Mutating an antibody Fv against the toxin HigB-1

A methionine in a surface loop of the toxin HigB-1, from Pseudomonadota, marked the middle of this site. With a phenylalanine and neighbouring prolines it formed a hydrophobic patch, bordered by lysines and arginines.

Target sequence: MAIQSFSCPDTEELFTTGKNARFANIRDVAIRKLTQLDAAPTVVFMKMPPGNDLKFYDGAWHVRIKQQWRLIFKWGDAGPYDVRIDDPH

Starting Fv: VH: EVQLVESGGGLVQPGRSLRLSCAASGFTSDYSFFHWVRQVPGKGLEWVSGIEVVGGGAGYVKSVKGRFTISRDNAKNSLYLQMNSLRAEDTALYYCVKTVFNDDNDILAESWGQGTLVTVSS VL: DIQMTQSPSTLSASVGDRVTITCRASQSIYDNVAWYQQKPGKAPKFLIYKASRLARGTPSRFSGSGDGTEFSLTISSLQPDDFATYYCLELDSFPPTFGQGTKVEIK

This is the structural model for those sequences.
């Protein structure tokens, strides 16, 4: 199901344009994971591949991108929303 | 204890279609994924397509996207691969694969069928 | 896509030998690698996931190691049943990609 909203302008820029200065060092991995999320029919789809390390905590789903970077999102009836990339450290 | 049996392979001309089937036995959970993996005889393995059991989310490698469609029938515990616009490079032994995860994303089990041969030749 | 490169392509060994096969990823995949064994005419058999975790039924003589881009599969004392082709698979990003395989042959 398509991504319904972003809670991060930098994340939205990366997904829509393919570039963003903040995420330059994780760009290719981040785009691949965002693209998978945009196509996911349910959150369970994000369990594969296992490297996504799908976890739910602090009210949101987390998918590993690279190092400490995470793809963070909520899941509603229309699909993923409040999507952002963050380094929680 | 999980058995997978593929069928539907054969010899077809380029540009034609085939539908592969995979009959699965045993328990299917919310954390199950089915895959098709192919192998050219005497060569390496290539992941082709996968589908999650519950939501039907499907993925494809670039070389087959738009030509192949993975689907499932949960009532029949069956997996399908519709292969359209077949090319010579699609010639391979096609394996049906089932992967089961736990809540912590560890792989609990993975089962492979014996494969069904697809030959695309003039 | 992530490229997985195995070495060697072919390895000759005797029963009782310690055998090590390596796999290199084109980018960091952390520990997200699986290993498979395939004998002629048979489907691949799942051996190891998460670089070092043995799948159910994998003999204890098999071990895996690695993190980042460099991974290895080791057979501590090769048995007759272990002559086969071995594949690594990256499971970090979609789509999963296999290495090209390493054939372990009798010397």

All structures and binding effects here were computed and, however plausible, were not measured. Numbering runs sequentially along each chain, without an antibody scheme. Antibody residues carry VH or VL, and unprefixed residues belong to the toxin. Each variant was compared with the working design, meaning the best one up to that point.

1. VL F94L changed a CDR-L3 phenylalanine that had rested against P49. The mutation was predicted to be strongly beneficial and entered the working design. The leucine lay against F45 and M48, and elsewhere VH N105 gained a hydrogen bond to D53. A smaller, branched side chain probably fitted the hydrophobic patch better than a rigid ring.

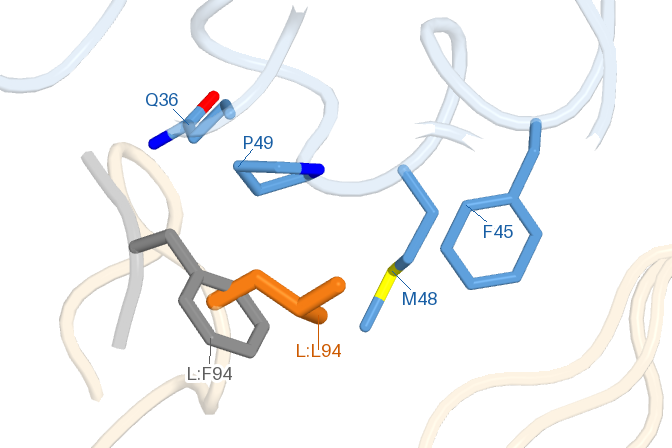
VL F94L with Q36, F45, M48 and P49, showing the old side chain in gray, the new one in orange and target residues in blue. Dashes in these pictures mark polar contacts in a single prediction; a bond that most other predictions lack is treated as absent in the text.

2. VH G57R replaced a CDR-H2 glycine that had only grazed P41, T42 and F45. It was predicted to be strongly deleterious and was dropped. The variant could not be placed reliably on the toxin, so its contacts were unknown. There may have been too little room for arginine.

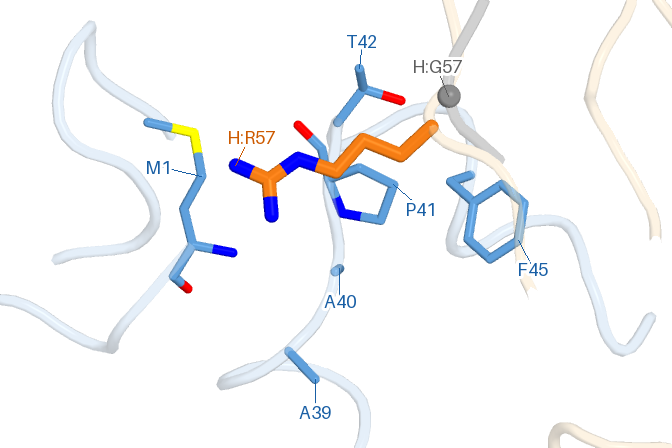
VH G57R laid onto the earlier design's pose, near P41, T42 and F45.

3. VL Y30H/L91Y altered a CDR-L1 tyrosine lying against R64 and Q67, and a CDR-L3 leucine that touched P50 and shared a backbone hydrogen bond with G51. Predicted to be deleterious, the pair was set aside. The histidine hydrogen-bonded to R64, while VL Y91 kept the G51 bond but lost P50. VH contacts with F45 and M48 also disappeared. Poorer hydrophobic packing was a plausible cause, though neither mutation was tested alone.

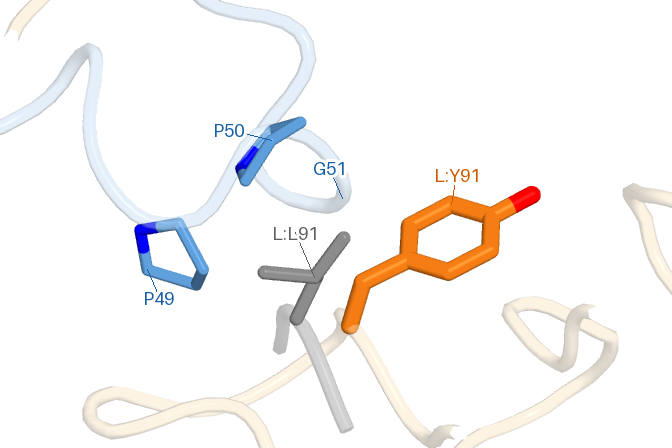
VL L91Y beside P49, P50 and G51.

4. VL D92Y removed a CDR-L3 aspartate that had engaged R32 and K33 through salt bridges and hydrogen bonds from its backbone. The predicted effect was strongly deleterious, and the aspartate stayed. No dependable binding geometry emerged. Losing the negative charge opposite these basic helix residues probably contributed.

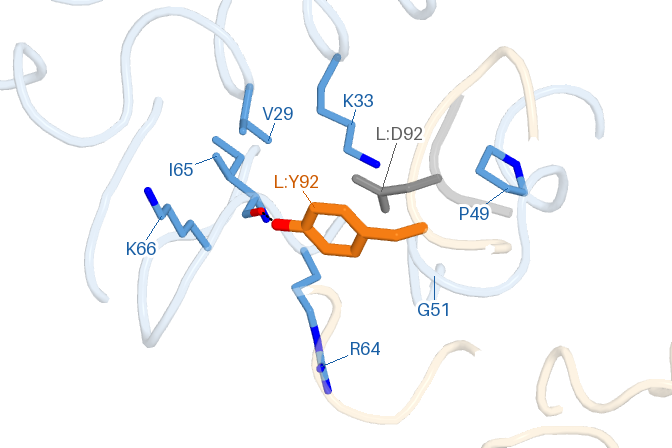
VL D92Y with nearby residues including V29, K33, G51 and I65.

5. VH F101M exchanged a CDR-H3 ring that sat against P50 for a flexible hydrophobic chain. This was predicted to be neutral, so the phenylalanine was retained. Methionine reached both K47 and P50, and neighbouring backbone gained hydrogen bonds to K47, but some contacts with F45 and R32 were lost. The gains and losses may have cancelled.

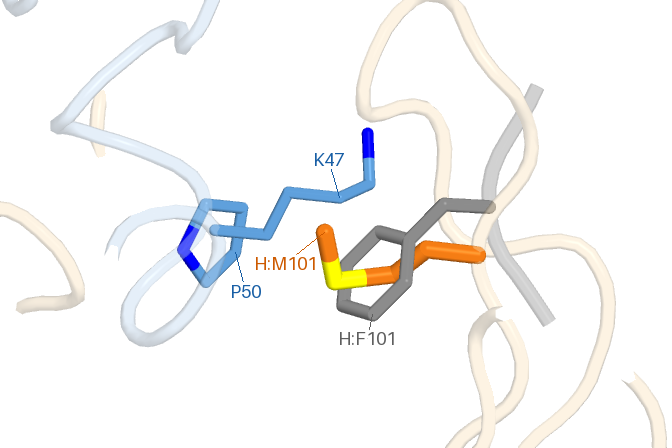
VH F101M next to K47 and P50.

6. VH G59I came together with VL Y30N. The CDR-H2 glycine had scarcely reached F45, and the tyrosine had leaned on R64 and Q67. The combination was predicted to be beneficial and became the working design. Isoleucine packed against F45, while asparagine touched R64 and K66 and hydrogen-bonded to the backbone of I65. Either covering the aromatic ring or pairing with the strand backbone could have helped, and this variant did not separate them.

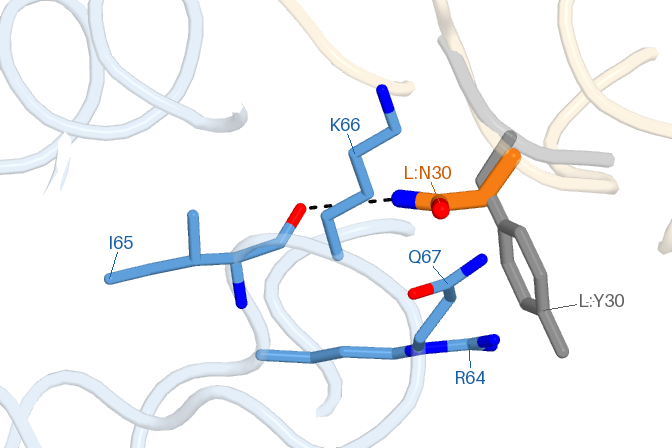
VL Y30N alongside R64, I65, K66 and Q67.

7. VL D92W replaced the aspartate that paired with R32 and K33. It was predicted to be deleterious and was not kept. Tryptophan preserved the backbone hydrogen bonds and added packing on G51 and I65, but the salt bridges were gone, as were CDR-L1 hydrogen bonds to R32 and I65. Together with variant 4, this suggested that charge was worth more here than aromatic surface.

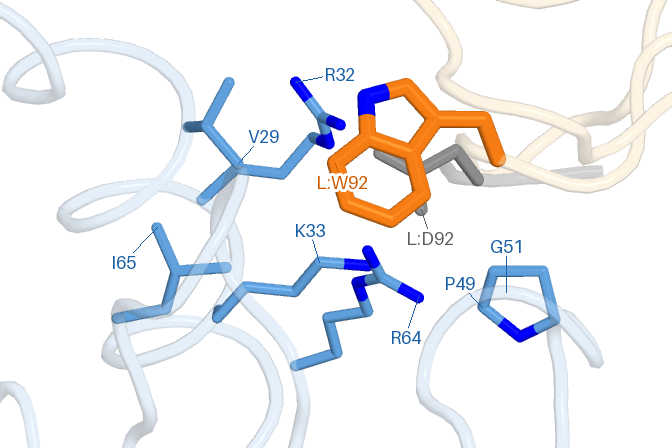
VL D92W with surrounding residues including R32, K33, G51 and I65.

8. VL L94W enlarged the leucine that by then nestled among Q36, F45, M48 and P49. The prediction was deleterious, leaving leucine in place. Tryptophan touched M48 and P49 and hydrogen-bonded to the M48 backbone, yet no longer met Q36 or F45. Like the original phenylalanine, it seemed the wrong shape to reach across the patch.

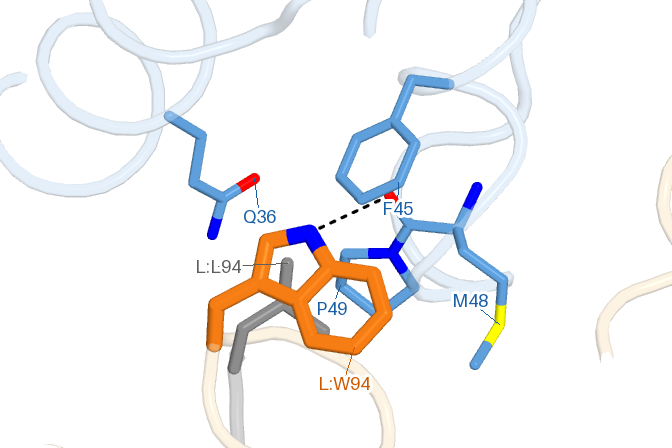
VL L94W with Q36, F45, M48 and P49.

9. VH D103F changed a CDR-H3 aspartate that had no persistent contact with the toxin in the working design. It was predicted to be beneficial and was carried forward. Phenylalanine made no lasting contact either, so the contacts did not explain the gain. An effect on loop conformation was one possibility.

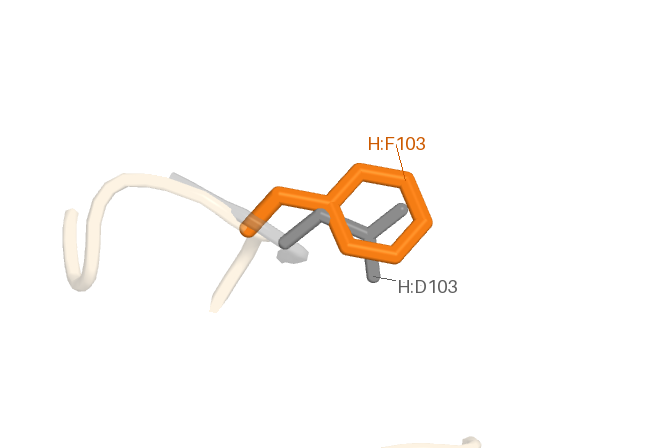
VH D103F, with the old binder laid onto the new pose and no target residue close enough to draw.

10. VH V54E put an acid in place of a CDR-H2 valine that had made no stable contact with the toxin. The change was predicted to be neutral, and the working design stood. Glutamate did form a salt bridge with K47. At an exposed edge, such a pair may barely repay the cost of displacing water.

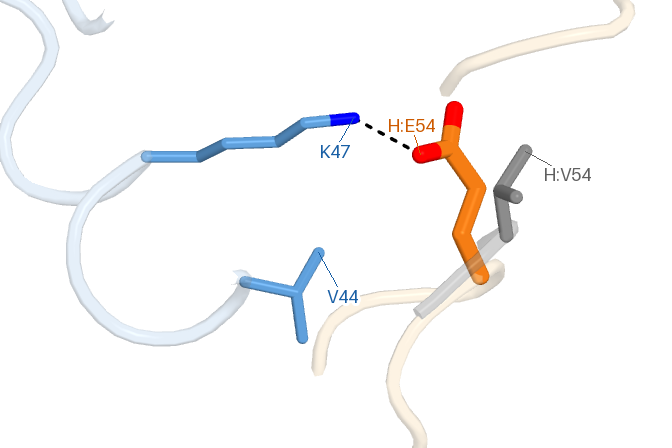
VH V54E near V44 and K47.

11. VL N30A/L91K replaced the asparagine bonded to the I65 backbone and the leucine that met P50 and G51. Together they were predicted to be strongly deleterious, and both were discarded. Alanine touched K66 but lacked the I65 bond, whereas lysine kept the leucine's contacts. The missing bond, an added positive charge near a basic surface, or both may have been responsible.

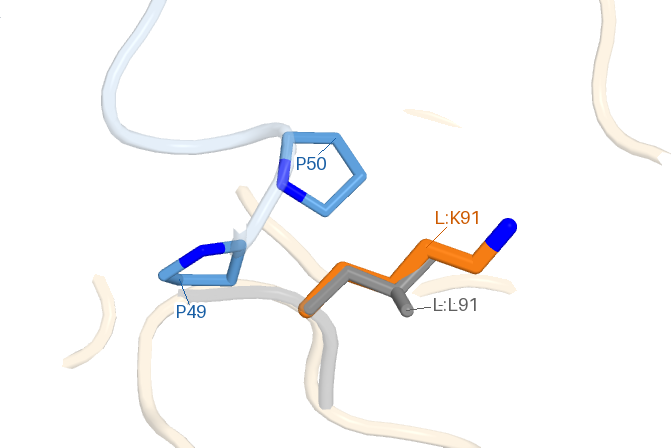
VL L91K beside P49 and P50.

12. VH G55M was combined with VL N30I. The CDR-H2 glycine had only brushed V44, and the asparagine had held the I65 backbone. This variant was predicted to be deleterious and went no further. Methionine packed against V44, and isoleucine against I65 and K66. The added packing apparently did not replace the hydrogen bond, although the methionine's own effect was unresolved.

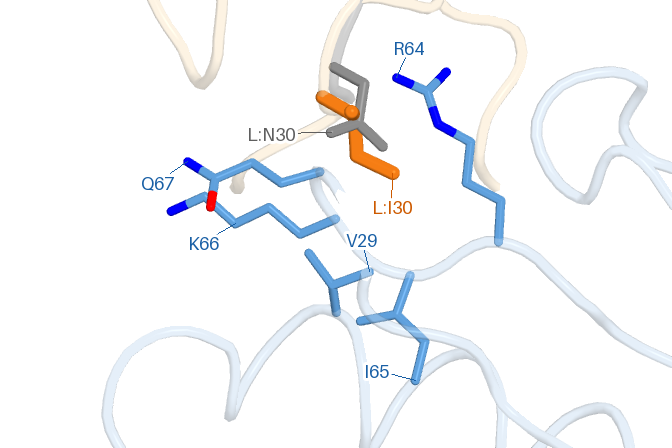
VL N30I with V29, R64, I65, K66 and Q67.

13. VH V54E returned alongside VL N32S. The valine had lacked a steady partner, while the CDR-L1 asparagine had rested on G51. The pair was predicted to be beneficial, and both joined the working design. Glutamate now only skimmed K47, and serine hardly met G51. Since VH V54E alone had been neutral, the gain probably came from the serine or the combination, perhaps through less crowding near G51.

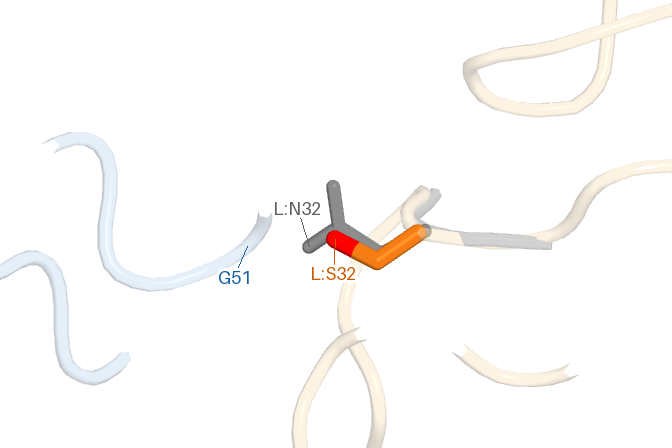
VL N32S next to G51.

14. VL N30Y restored the starting tyrosine where asparagine had touched R64 and bonded to the I65 backbone. The reversion was predicted to be deleterious, so asparagine remained. The ring spread over R64, K66 and Q67 without that hydrogen bond. This single change supported the idea that asparagine had contributed in variant 6.

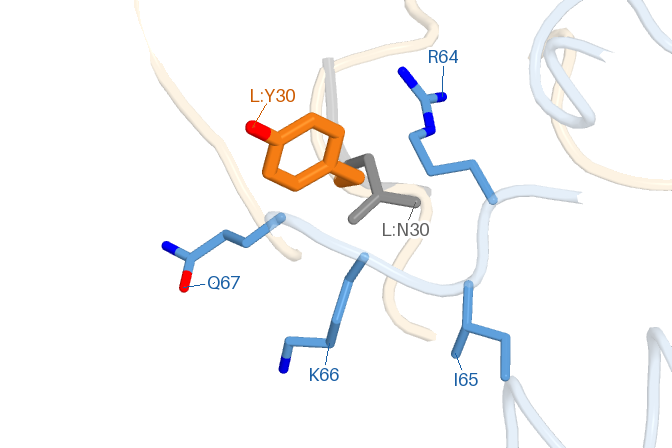
VL N30Y alongside R64, I65, K66 and Q67.

15. VL N30L swapped the same asparagine, with its R64 and I65 contacts, for a nonpolar residue of similar size. A deleterious effect was predicted, and the working design was unchanged. Leucine lay against R64, I65 and K66, but its side chain could not hydrogen-bond. The polar amide therefore seemed to matter more than size.

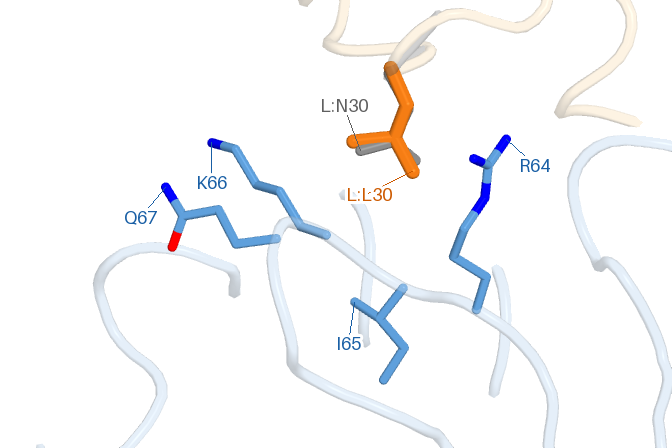
VL N30L with R64, I65, K66 and Q67.

16. VL N30M/S32L changed that asparagine again, along with the serine that lightly touched G51. The pair was predicted to be strongly deleterious and was rejected. Methionine contacted V29, I65 and K66, and leucine pressed on G51, while VL L91 lost both its P50 packing and its backbone bond to G51. Bulk at VL position 32 may have displaced CDR-L3, compounding the loss of the I65 bond, but the mutations were not separated.

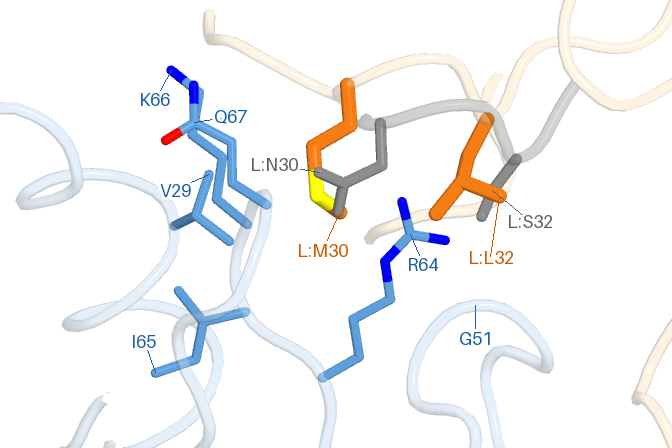
VL N30M/S32L with V29, G51 and the stretch from R64 to Q67.

The best design overall was variant 13, which carried VH V54E/G59I/D103F and VL Y30N/N32S/F94L. Relative to the start, this set was predicted to be strongly beneficial, and its interface was modelled with confidence.

Final Fv: VH: EVQLVESGGGLVQPGRSLRLSCAASGFTSDYSFFHWVRQVPGKGLEWVSGIEVEGGGAIYVKSVKGRFTISRDNAKNSLYLQMNSLRAEDTALYYCVKTVFNFDNDILAESWGQGTLVTVSS VL: DIQMTQSPSTLSASVGDRVTITCRASQSINDSVAWYQQKPGKAPKFLIYKASRLARGTPSRFSGSGDGTEFSLTISSLQPDDFATYYCLELDSLPPTFGQGTKVEIK

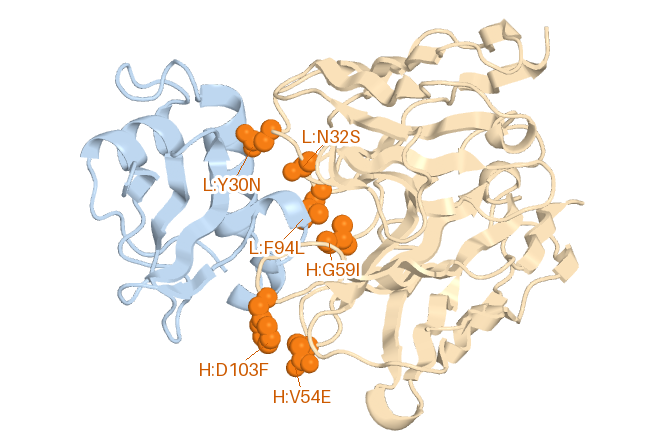
The whole final complex, with the target pale blue, the binder pale orange and side chains that differ from the start as orange spheres.

On the central patch, the predictions favored a well-fitted aliphatic side chain at VL position 94, where leucine spanned Q36, F45, M48 and P49 and outperformed both aromatics. VH I59 and VH F33 helped cover the patch, while VL L91 and VH F101 met P50. Methionine served about equally well at VH position 101.

Around the basic rim, the models favored acidic and polar partners. The best supported were VL D92, opposite R32 and K33, and VL N30, bonded to the I65 backbone. The final model also paired VL D31 with R64, VH E52 with K47 and VH N105 with D53, although these positions were never varied. Near G51, the preferred arrangement combined a small residue at VL position 32 with an intact backbone bond from VL L91. Phenylalanine was favored over aspartate at VH position 103 for no evident reason.

The predictions argued against aromatics at VL positions 92 and 94, arginine at VH position 57, and trading the VL N30 hydrogen bond for hydrophobic packing. Tyrosine or lysine at VL position 91 and leucine at VL position 32 also looked unfavorable, though each was seen only alongside another mutation.